Mutating a minibinder against a Pseudoflavonifractor protein

The target was the DNA primase/nucleoside triphosphatase C-terminal domain-containing protein from Pseudoflavonifractor.

Target sequence: MERGLEEPEAVRTAVDEYQRSSDRIAEFVGEVLEQDTAGEERLMYFYGLYKDWGLENGQKPYGSRAFAQGLERLGIHSVRGRPRNGGSPTTLVRGYRATWAG

Starting binder sequence: SNENFSIETLDEIIKILNKVLDKIPPGEEDPDKIVEILKEEAKDSSKEVDKFFKKVIDAIYKGEDSPIYVLEFRLFDAEKQKAALA

Modelled complex:
Amino acid sequence: MERGLEEPEAVRTAVDEYQRSSDRIAEFVGEVLEQDTAGEERLMYFYGLYKDWGLENGQKPYGSRAFAQGLERLGIHSVRGRPRNGGSPTTLVRGYRATWAG
Amino acid sequence: SNENFSIETLDEIIKILNKVLDKIPPGEEDPDKIVEILKEEAKDSSKEVDKFFKKVIDAIYKGEDSPIYVLEFRLFDAEKQKAALA
Repeated sequence: MERGLEEPEAVRTAVDEYQRSSDRIAEFVGEVLEQDTAGEERLMYFYGLYKDWGLENGQKPYGSRAFAQGLERLGIHSVRGRPRNGGSPTTLVRGYRATWAG
Repeated sequence: SNENFSIETLDEIIKILNKVLDKIPPGEEDPDKIVEILKEEAKDSSKEVDKFFKKVIDAIYKGEDSPIYVLEFRLFDAEKQKAALA
């Protein structure tokens, strides 16, 4: 589909809404994750959920780098560090938790 | 996700991956340095585990993902497989 619209505010509003509604990673975040000030989780745990979520919705998931970049674009940051409960350093996402409890 | 390993083999893979991740310096992204650490930690591994890590090294050098993410996902996946066998 061609997005040849060059309108001032109508185009920006439509692009913002389109990006949010059509961005598969943003949909995953809105459906599966929620903000949690105390939250700390491995990036790869969320990525695993994202892949499972995508398969249940008939989607081809992005790779892990693209997934992490998509989270960063949404203001969801990851950093390699030691988990609060100890263990080997790993890439962590803080401030979020998964709502898919089954 | 692509091999049916025994619990013993999965334990060996998990142990090595944790040691590697523990040894990678903060901020390190150089695939050569990360592979050097991985080769050292896997040097005495069983044949089955050695073959697994050769595939991991190949994945790192493809450059499609961060070397860190490759290791972390393999660890997550191995832990998931082990839990499914319990």

Every structure and binding outcome here came from computation, and none was measured.

The first design, Tyr69Ser, was predicted to be very harmful compared with the starting binder. Tyr69, in the binder's fourth helix, had rested against the target's Leu43, Met44, Ser64, Arg65, Ala68 and Thr91. With serine there, the model could not place the binder reliably. Such a small side chain probably left bare the surface that the ring had covered.

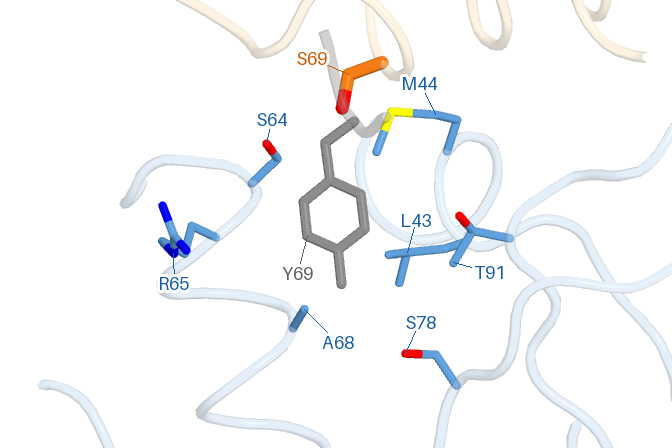
Tyr69Ser, with the old side chain gray, the new one orange and target residues, including Leu43, Met44 and Ala68, blue. The close-ups each come from a single predicted structure, whose polar contacts are dashed; the text follows the consensus of the predictions, so the two can differ.

Glu64Ser+Tyr69His lowered predicted affinity relative to the start. The binder's loop residue Glu64 had only grazed target Arg65, and serine made no lasting contact. Binder His69 still lay against the target's Leu43, Met44 and Ser64, hydrogen bonding to that serine, but no longer covered Arg65, Ala68 or Thr91. The smaller ring may have filled the site less well, although the other mutation and shifts elsewhere in the interface left the cause uncertain.

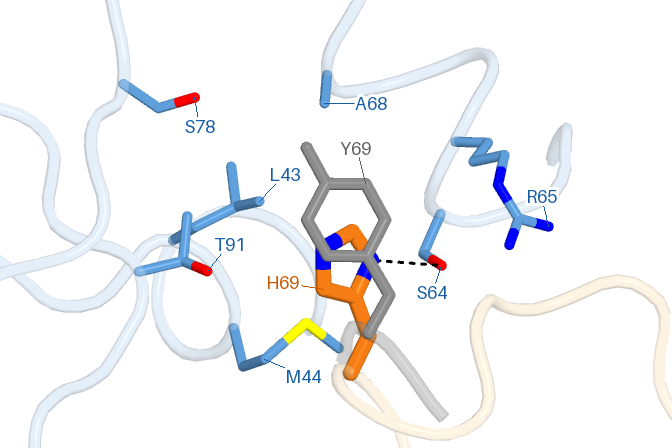
Tyr69His among target residues including Leu43, Met44, Ser64 and Arg65.

Asp22Glu increased predicted affinity greatly and became the running best. In the binder's first helix, Asp22 had formed a salt bridge with target Arg82 and leaned on target Pro89. Glutamate kept the bridge and gave up the proline contact, while binder Phe73 gained a contact with target Lys51. The extra methylene may have let the charges meet in a more comfortable geometry, but the contacts alone did not explain so large a gain.

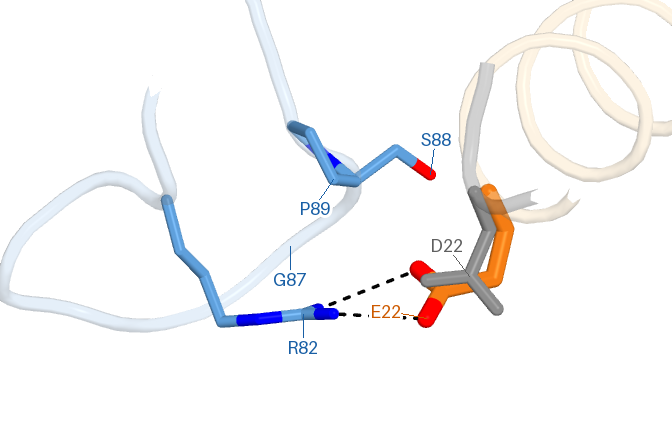
Asp22Glu beside the target's Arg82, Gly87, Ser88 and Pro89.

Glu72Arg, made with Glu22 now in place, was predicted to destabilize the complex severely. From the binder's fourth helix, Glu72 had nestled against the target's strand residues Thr90 and Thr91, hydrogen bonding to both side chains and to the Thr91 backbone. The mutant had no dependable placement. A carboxylate accepts hydrogen bonds, whereas the longer, positive arginine mainly donates them, so it probably could not serve the same partners.

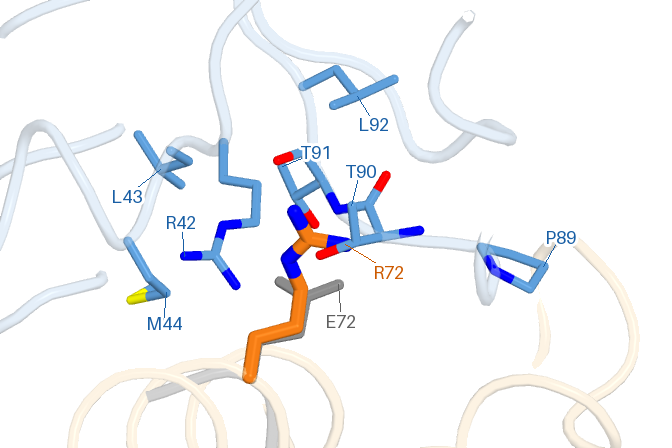
Glu72Arg laid onto the earlier design's pose, near target residues including Arg42, Thr90 and Thr91.

With Glu22Arg, the design was much less likely to bind, by the model. The salt bridge to target Arg82 gave way to a hydrogen bond with target Ser88. Binder Ile24 also lost its hold on target Arg80, which now paired with binder Glu72. Putting a positive charge near Arg82 plausibly turned attraction into repulsion and disturbed the neighboring contacts.

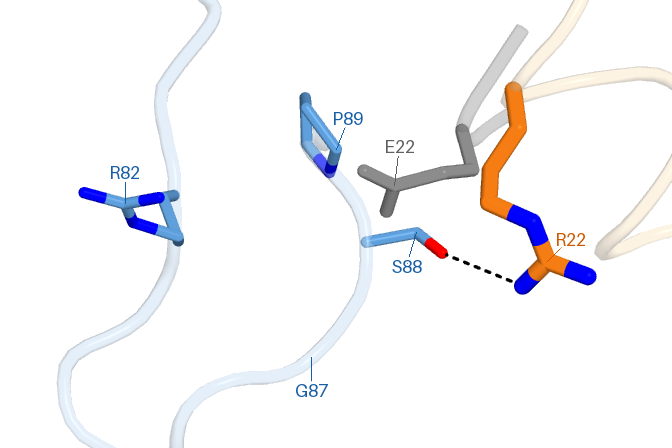
Glu22Arg with the target's Arg82, Ser88 and Pro89.

Leu21Phe+Phe76Ala was computed to be highly unfavorable. Leu21, in the binder's first helix, had made a backbone hydrogen bond to target Arg80, and Phe76, in its fourth, had covered the target's Met44, Tyr45 and Gly48. No trustworthy arrangement emerged for the mutant. Alanine removed a broad packing surface, and the new phenylalanine may have crowded its neighbors, so either could have been responsible.

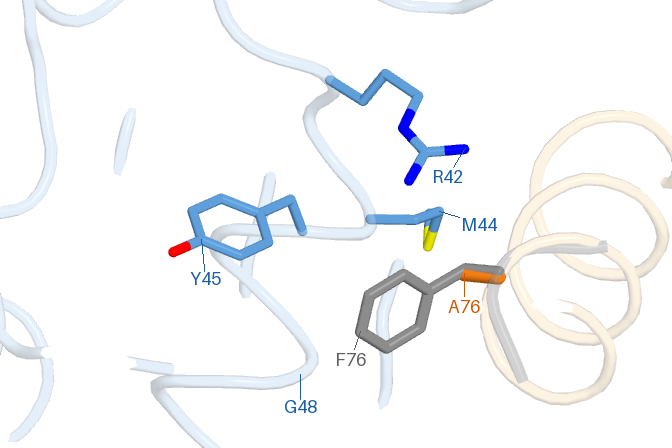
Phe76Ala laid onto the earlier design's pose, with the target's Arg42, Met44, Tyr45 and Gly48.

Asp77Ser was predicted to be harmless, about level with the running best, and was not carried forward. Although position 77 lay in the binder's fourth helix, neither side chain there kept up any contact with the target. Consecutive residues in a helix point in different directions, so the neighbor of an interface residue can matter very little.

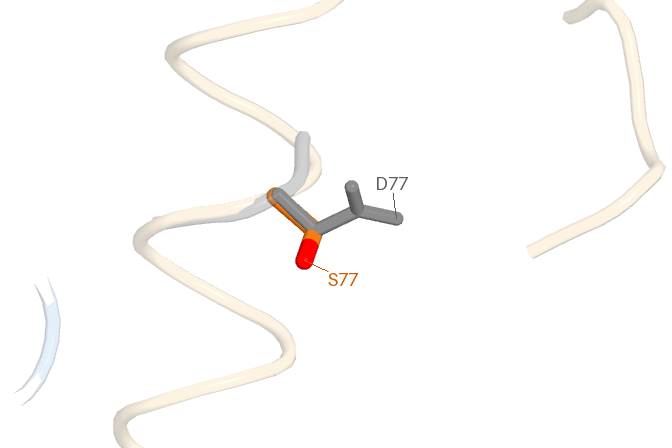
Asp77Ser, with no target residue close enough to be drawn.

For Glu22Asp+Glu72Asp, predicted affinity fell steeply. Binder Asp22 now hydrogen bonded to target Ser88 instead of pairing with Arg82. Binder Asp72 still bonded to the target's Thr90 and Thr91 and gained a salt bridge to Arg80, but lost the threonine packing and the backbone bond. The binder's Leu21 and Ile24 also let go of target Arg80. Keeping the charges was apparently not enough without the reach. Aspartate at 22 had already fared much worse than glutamate, however, so the share due to Asp72 was unknown.

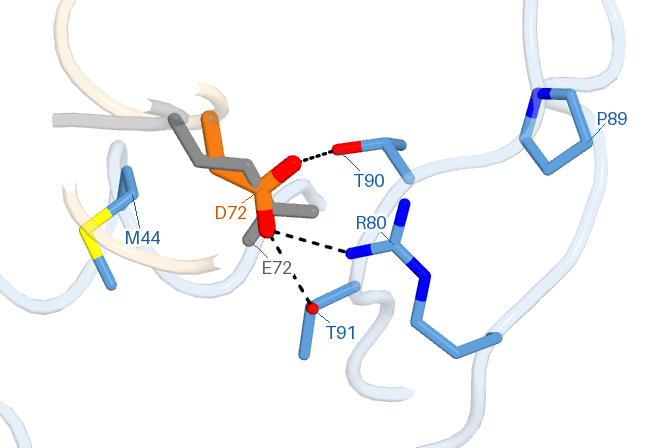
Glu72Asp near target residues including Arg80, Thr90 and Thr91.

Ser66Asp+Phe76Tyr was predicted to be helpful, and both mutations joined Glu22 in the running best. The binder's loop position 66 only brushed target Arg65, before and after. Binder Tyr76 covered the target's Met44, Tyr45 and Gly48 as phenylalanine had, and binder Ile68 regained a contact with target Arg80 seen at the start. Aspartate may have added some attraction toward Arg65, while tyrosine preserved the ring and gave it a polar edge. Neither was tried alone, so the credit belonged to the pair.

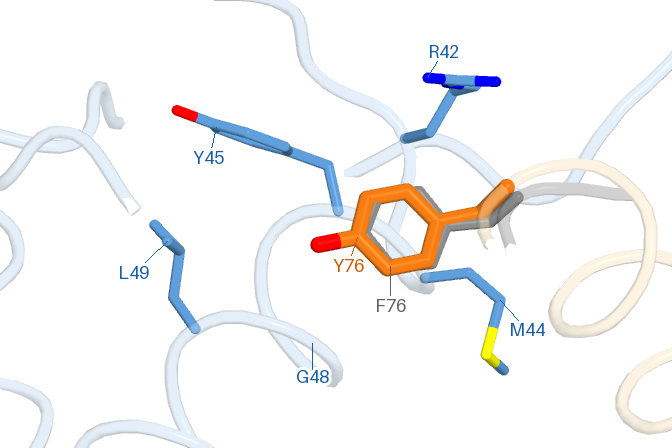
Phe76Tyr beside target residues including Met44, Tyr45, Gly48 and Leu49.

Glu72Ile was computed to be strongly unfavorable against this new running best, and the model settled on no reliable complex. Isoleucine offered a nonpolar surface, but its side chain could not replace glutamate's hydrogen bonds to the target's Thr90 and Thr91. This suggested that the threonines needed a polar partner as well as something to rest against.

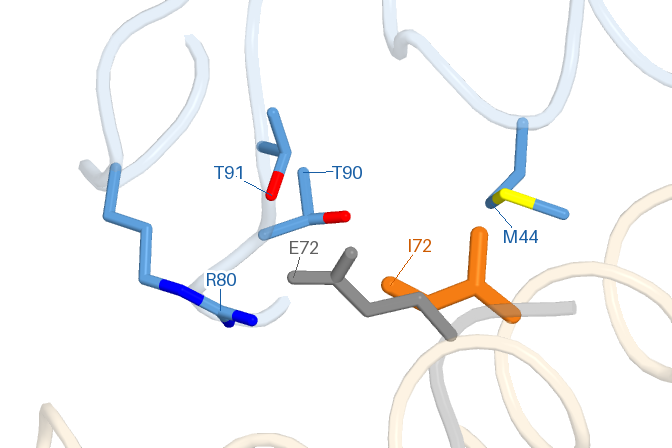
Glu72Ile with the target's Met44, Arg80, Thr90 and Thr91.

Tyr69Asp+Ala78Leu made binding far less likely, by the model. Both positions lay in the binder's fourth helix, but Ala78 had made no persistent target contact, whereas Tyr69 had covered the patch around the target's Leu43 and Met44. The mutant could not be positioned with confidence. Replacing a ring with a short, charged group beside nonpolar residues was the likelier cause, though an effect of the leucine could not be excluded.

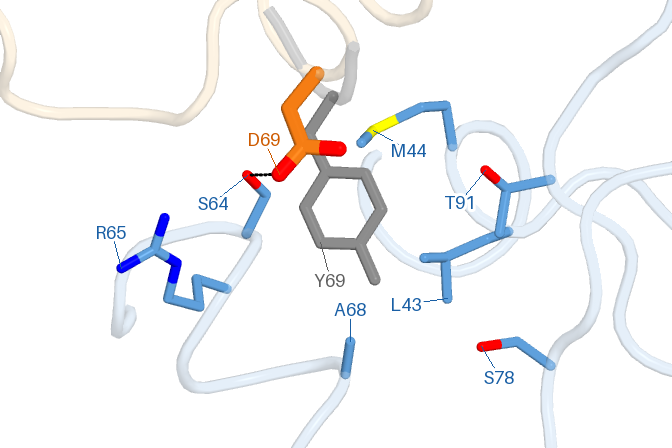
Tyr69Asp among target residues including Leu43, Met44, Arg65 and Ala68.

Glu22Met+Asp65Leu was predicted to destabilize the complex. Binder Met22 lay against target Ser88, with no charge to pair with Arg82. The binder's loop residue Asp65 had hydrogen bonded to the side chain of target Ser64 and the backbone of target Ser64 and Arg65, but leucine only skimmed them. Aspartate suits the start of a helix, where backbone amides lack partners. Each mutation removed polar contacts, and their costs could not be separated.

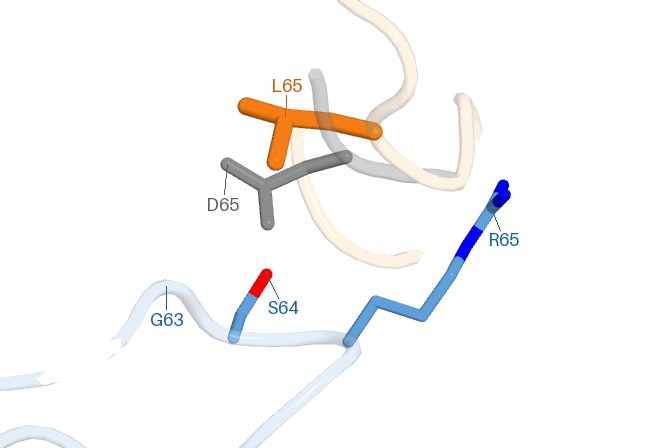
Asp65Leu next to the target's Gly63, Ser64 and Arg65.

Phe73Ser decreased predicted affinity. From the binder's fourth helix, Phe73 had spanned the target's Met44, Tyr47 and Lys51. Serine scarcely reached Met44, and binder Tyr76 lost contact with target Gly48. The ring probably both buried nonpolar surface and helped seat the next turn of the helix.

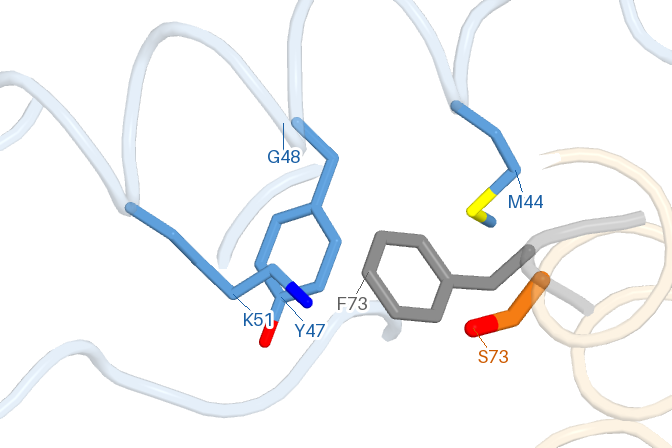
Phe73Ser with the target's Met44, Tyr47, Gly48 and Lys51.

Glu72His+Phe73Asn was predicted to be very harmful, and the binder's position became uncertain. Histidine was probably a poor substitute for the carboxylate at the target's Thr90 and Thr91, while the small, polar asparagine offered little to cover the target's Met44 and Tyr47. The loss exceeded that of Phe73Ser, which was consistent with damage at both sites but did not prove it.

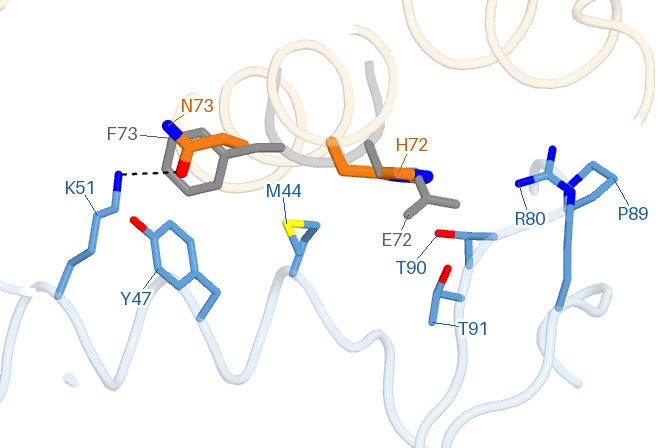
Glu72His+Phe73Asn near target residues including Met44, Tyr47, Thr90 and Thr91.

Glu22Asp+Tyr69Asp brought a large drop in predicted affinity. It shortened the binder's acid that had paired with target Arg82 and removed the ring from the target's Leu43 and Met44 patch, leaving no credible arrangement to inspect. Earlier designs had shown both positions to be sensitive, so both mutations may have contributed.

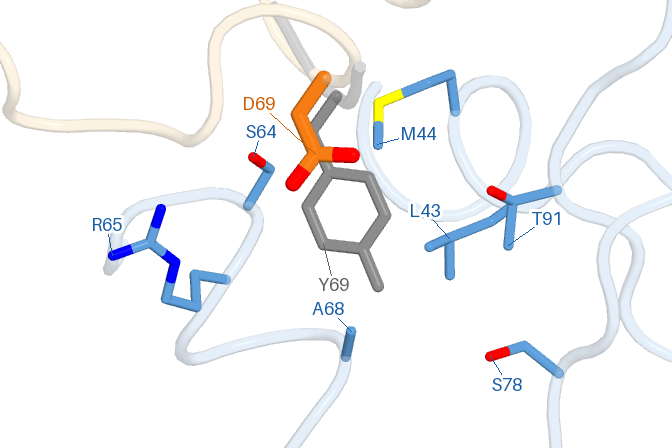
Tyr69Asp beside target residues including Leu43, Met44, Ser64 and Thr91.

Glu72Trp was computed to be very unfavorable. Glutamate had fitted closely against the target's Thr90 and Thr91, and with tryptophan the model found no convincing complex. The bulky indole could not accept hydrogen bonds as a carboxylate does, and it may also have been too large for the space.

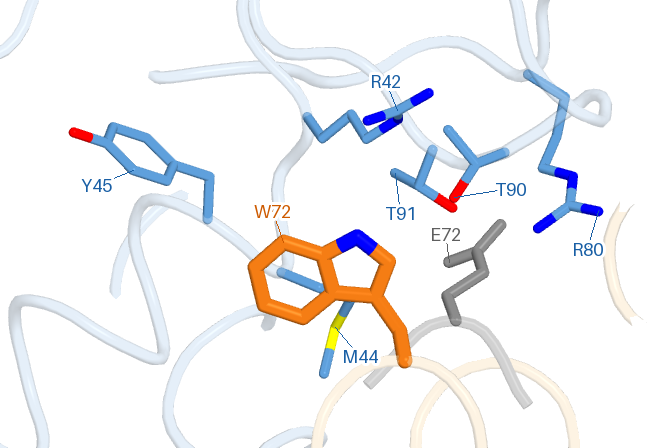
Glu72Trp among target residues including Met44, Arg80, Thr90 and Thr91.

The best design overall carried Asp22Glu+Ser66Asp+Phe76Tyr. Its interface was modelled with confidence, and its predicted affinity was far above that of the start.

Final binder sequence: SNENFSIETLDEIIKILNKVLEKIPPGEEDPDKIVEILKEEAKDSSKEVDKFFKKVIDAIYKGEDDPIYVLEFRLYDAEKQKAALA

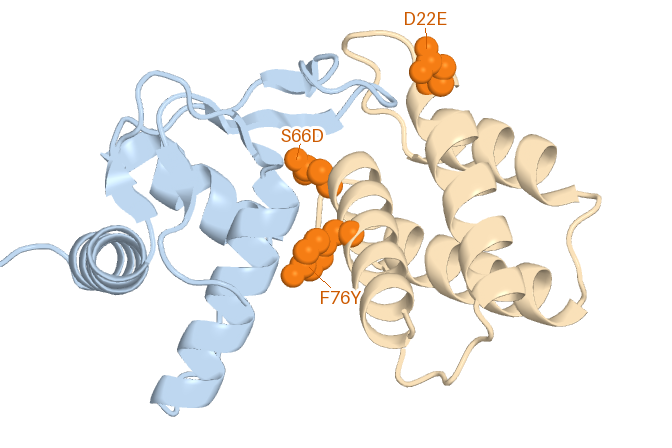
The whole final complex, with the target pale blue, the binder pale orange and the side chains from Asp22Glu+Ser66Asp+Phe76Tyr as orange spheres.

For this target, the predictions favored a binder whose fourth helix laid aromatic rings around target Met44: tyrosine at 69, phenylalanine at 73 and a ring at 76, where the best design paired tyrosine with aspartate at 66. They also favored glutamate at binder position 72, facing the target's Thr90 and Thr91, and at 22, facing target Arg82. Around these, the best design kept binder Asp65 at target Ser64, binder Asn18 at target Ser88, and binder Leu21, Ile24 and Ile68 at target Arg80. Salt bridges from the binder's Glu79 and Lys80 to the target's Arg42 and Asp52, respectively, were also present, though no mutation tested them.

The predictions argued against shrinking the binder's interface rings, reversing the charge at 22 or 72, or trading its contacting acids for nonpolar groups, though some of that evidence came only from paired mutations. Length appeared to matter along with charge: even aspartate was a poor stand-in for glutamate at 22, and every design that replaced Glu72 was predicted to bind far less well.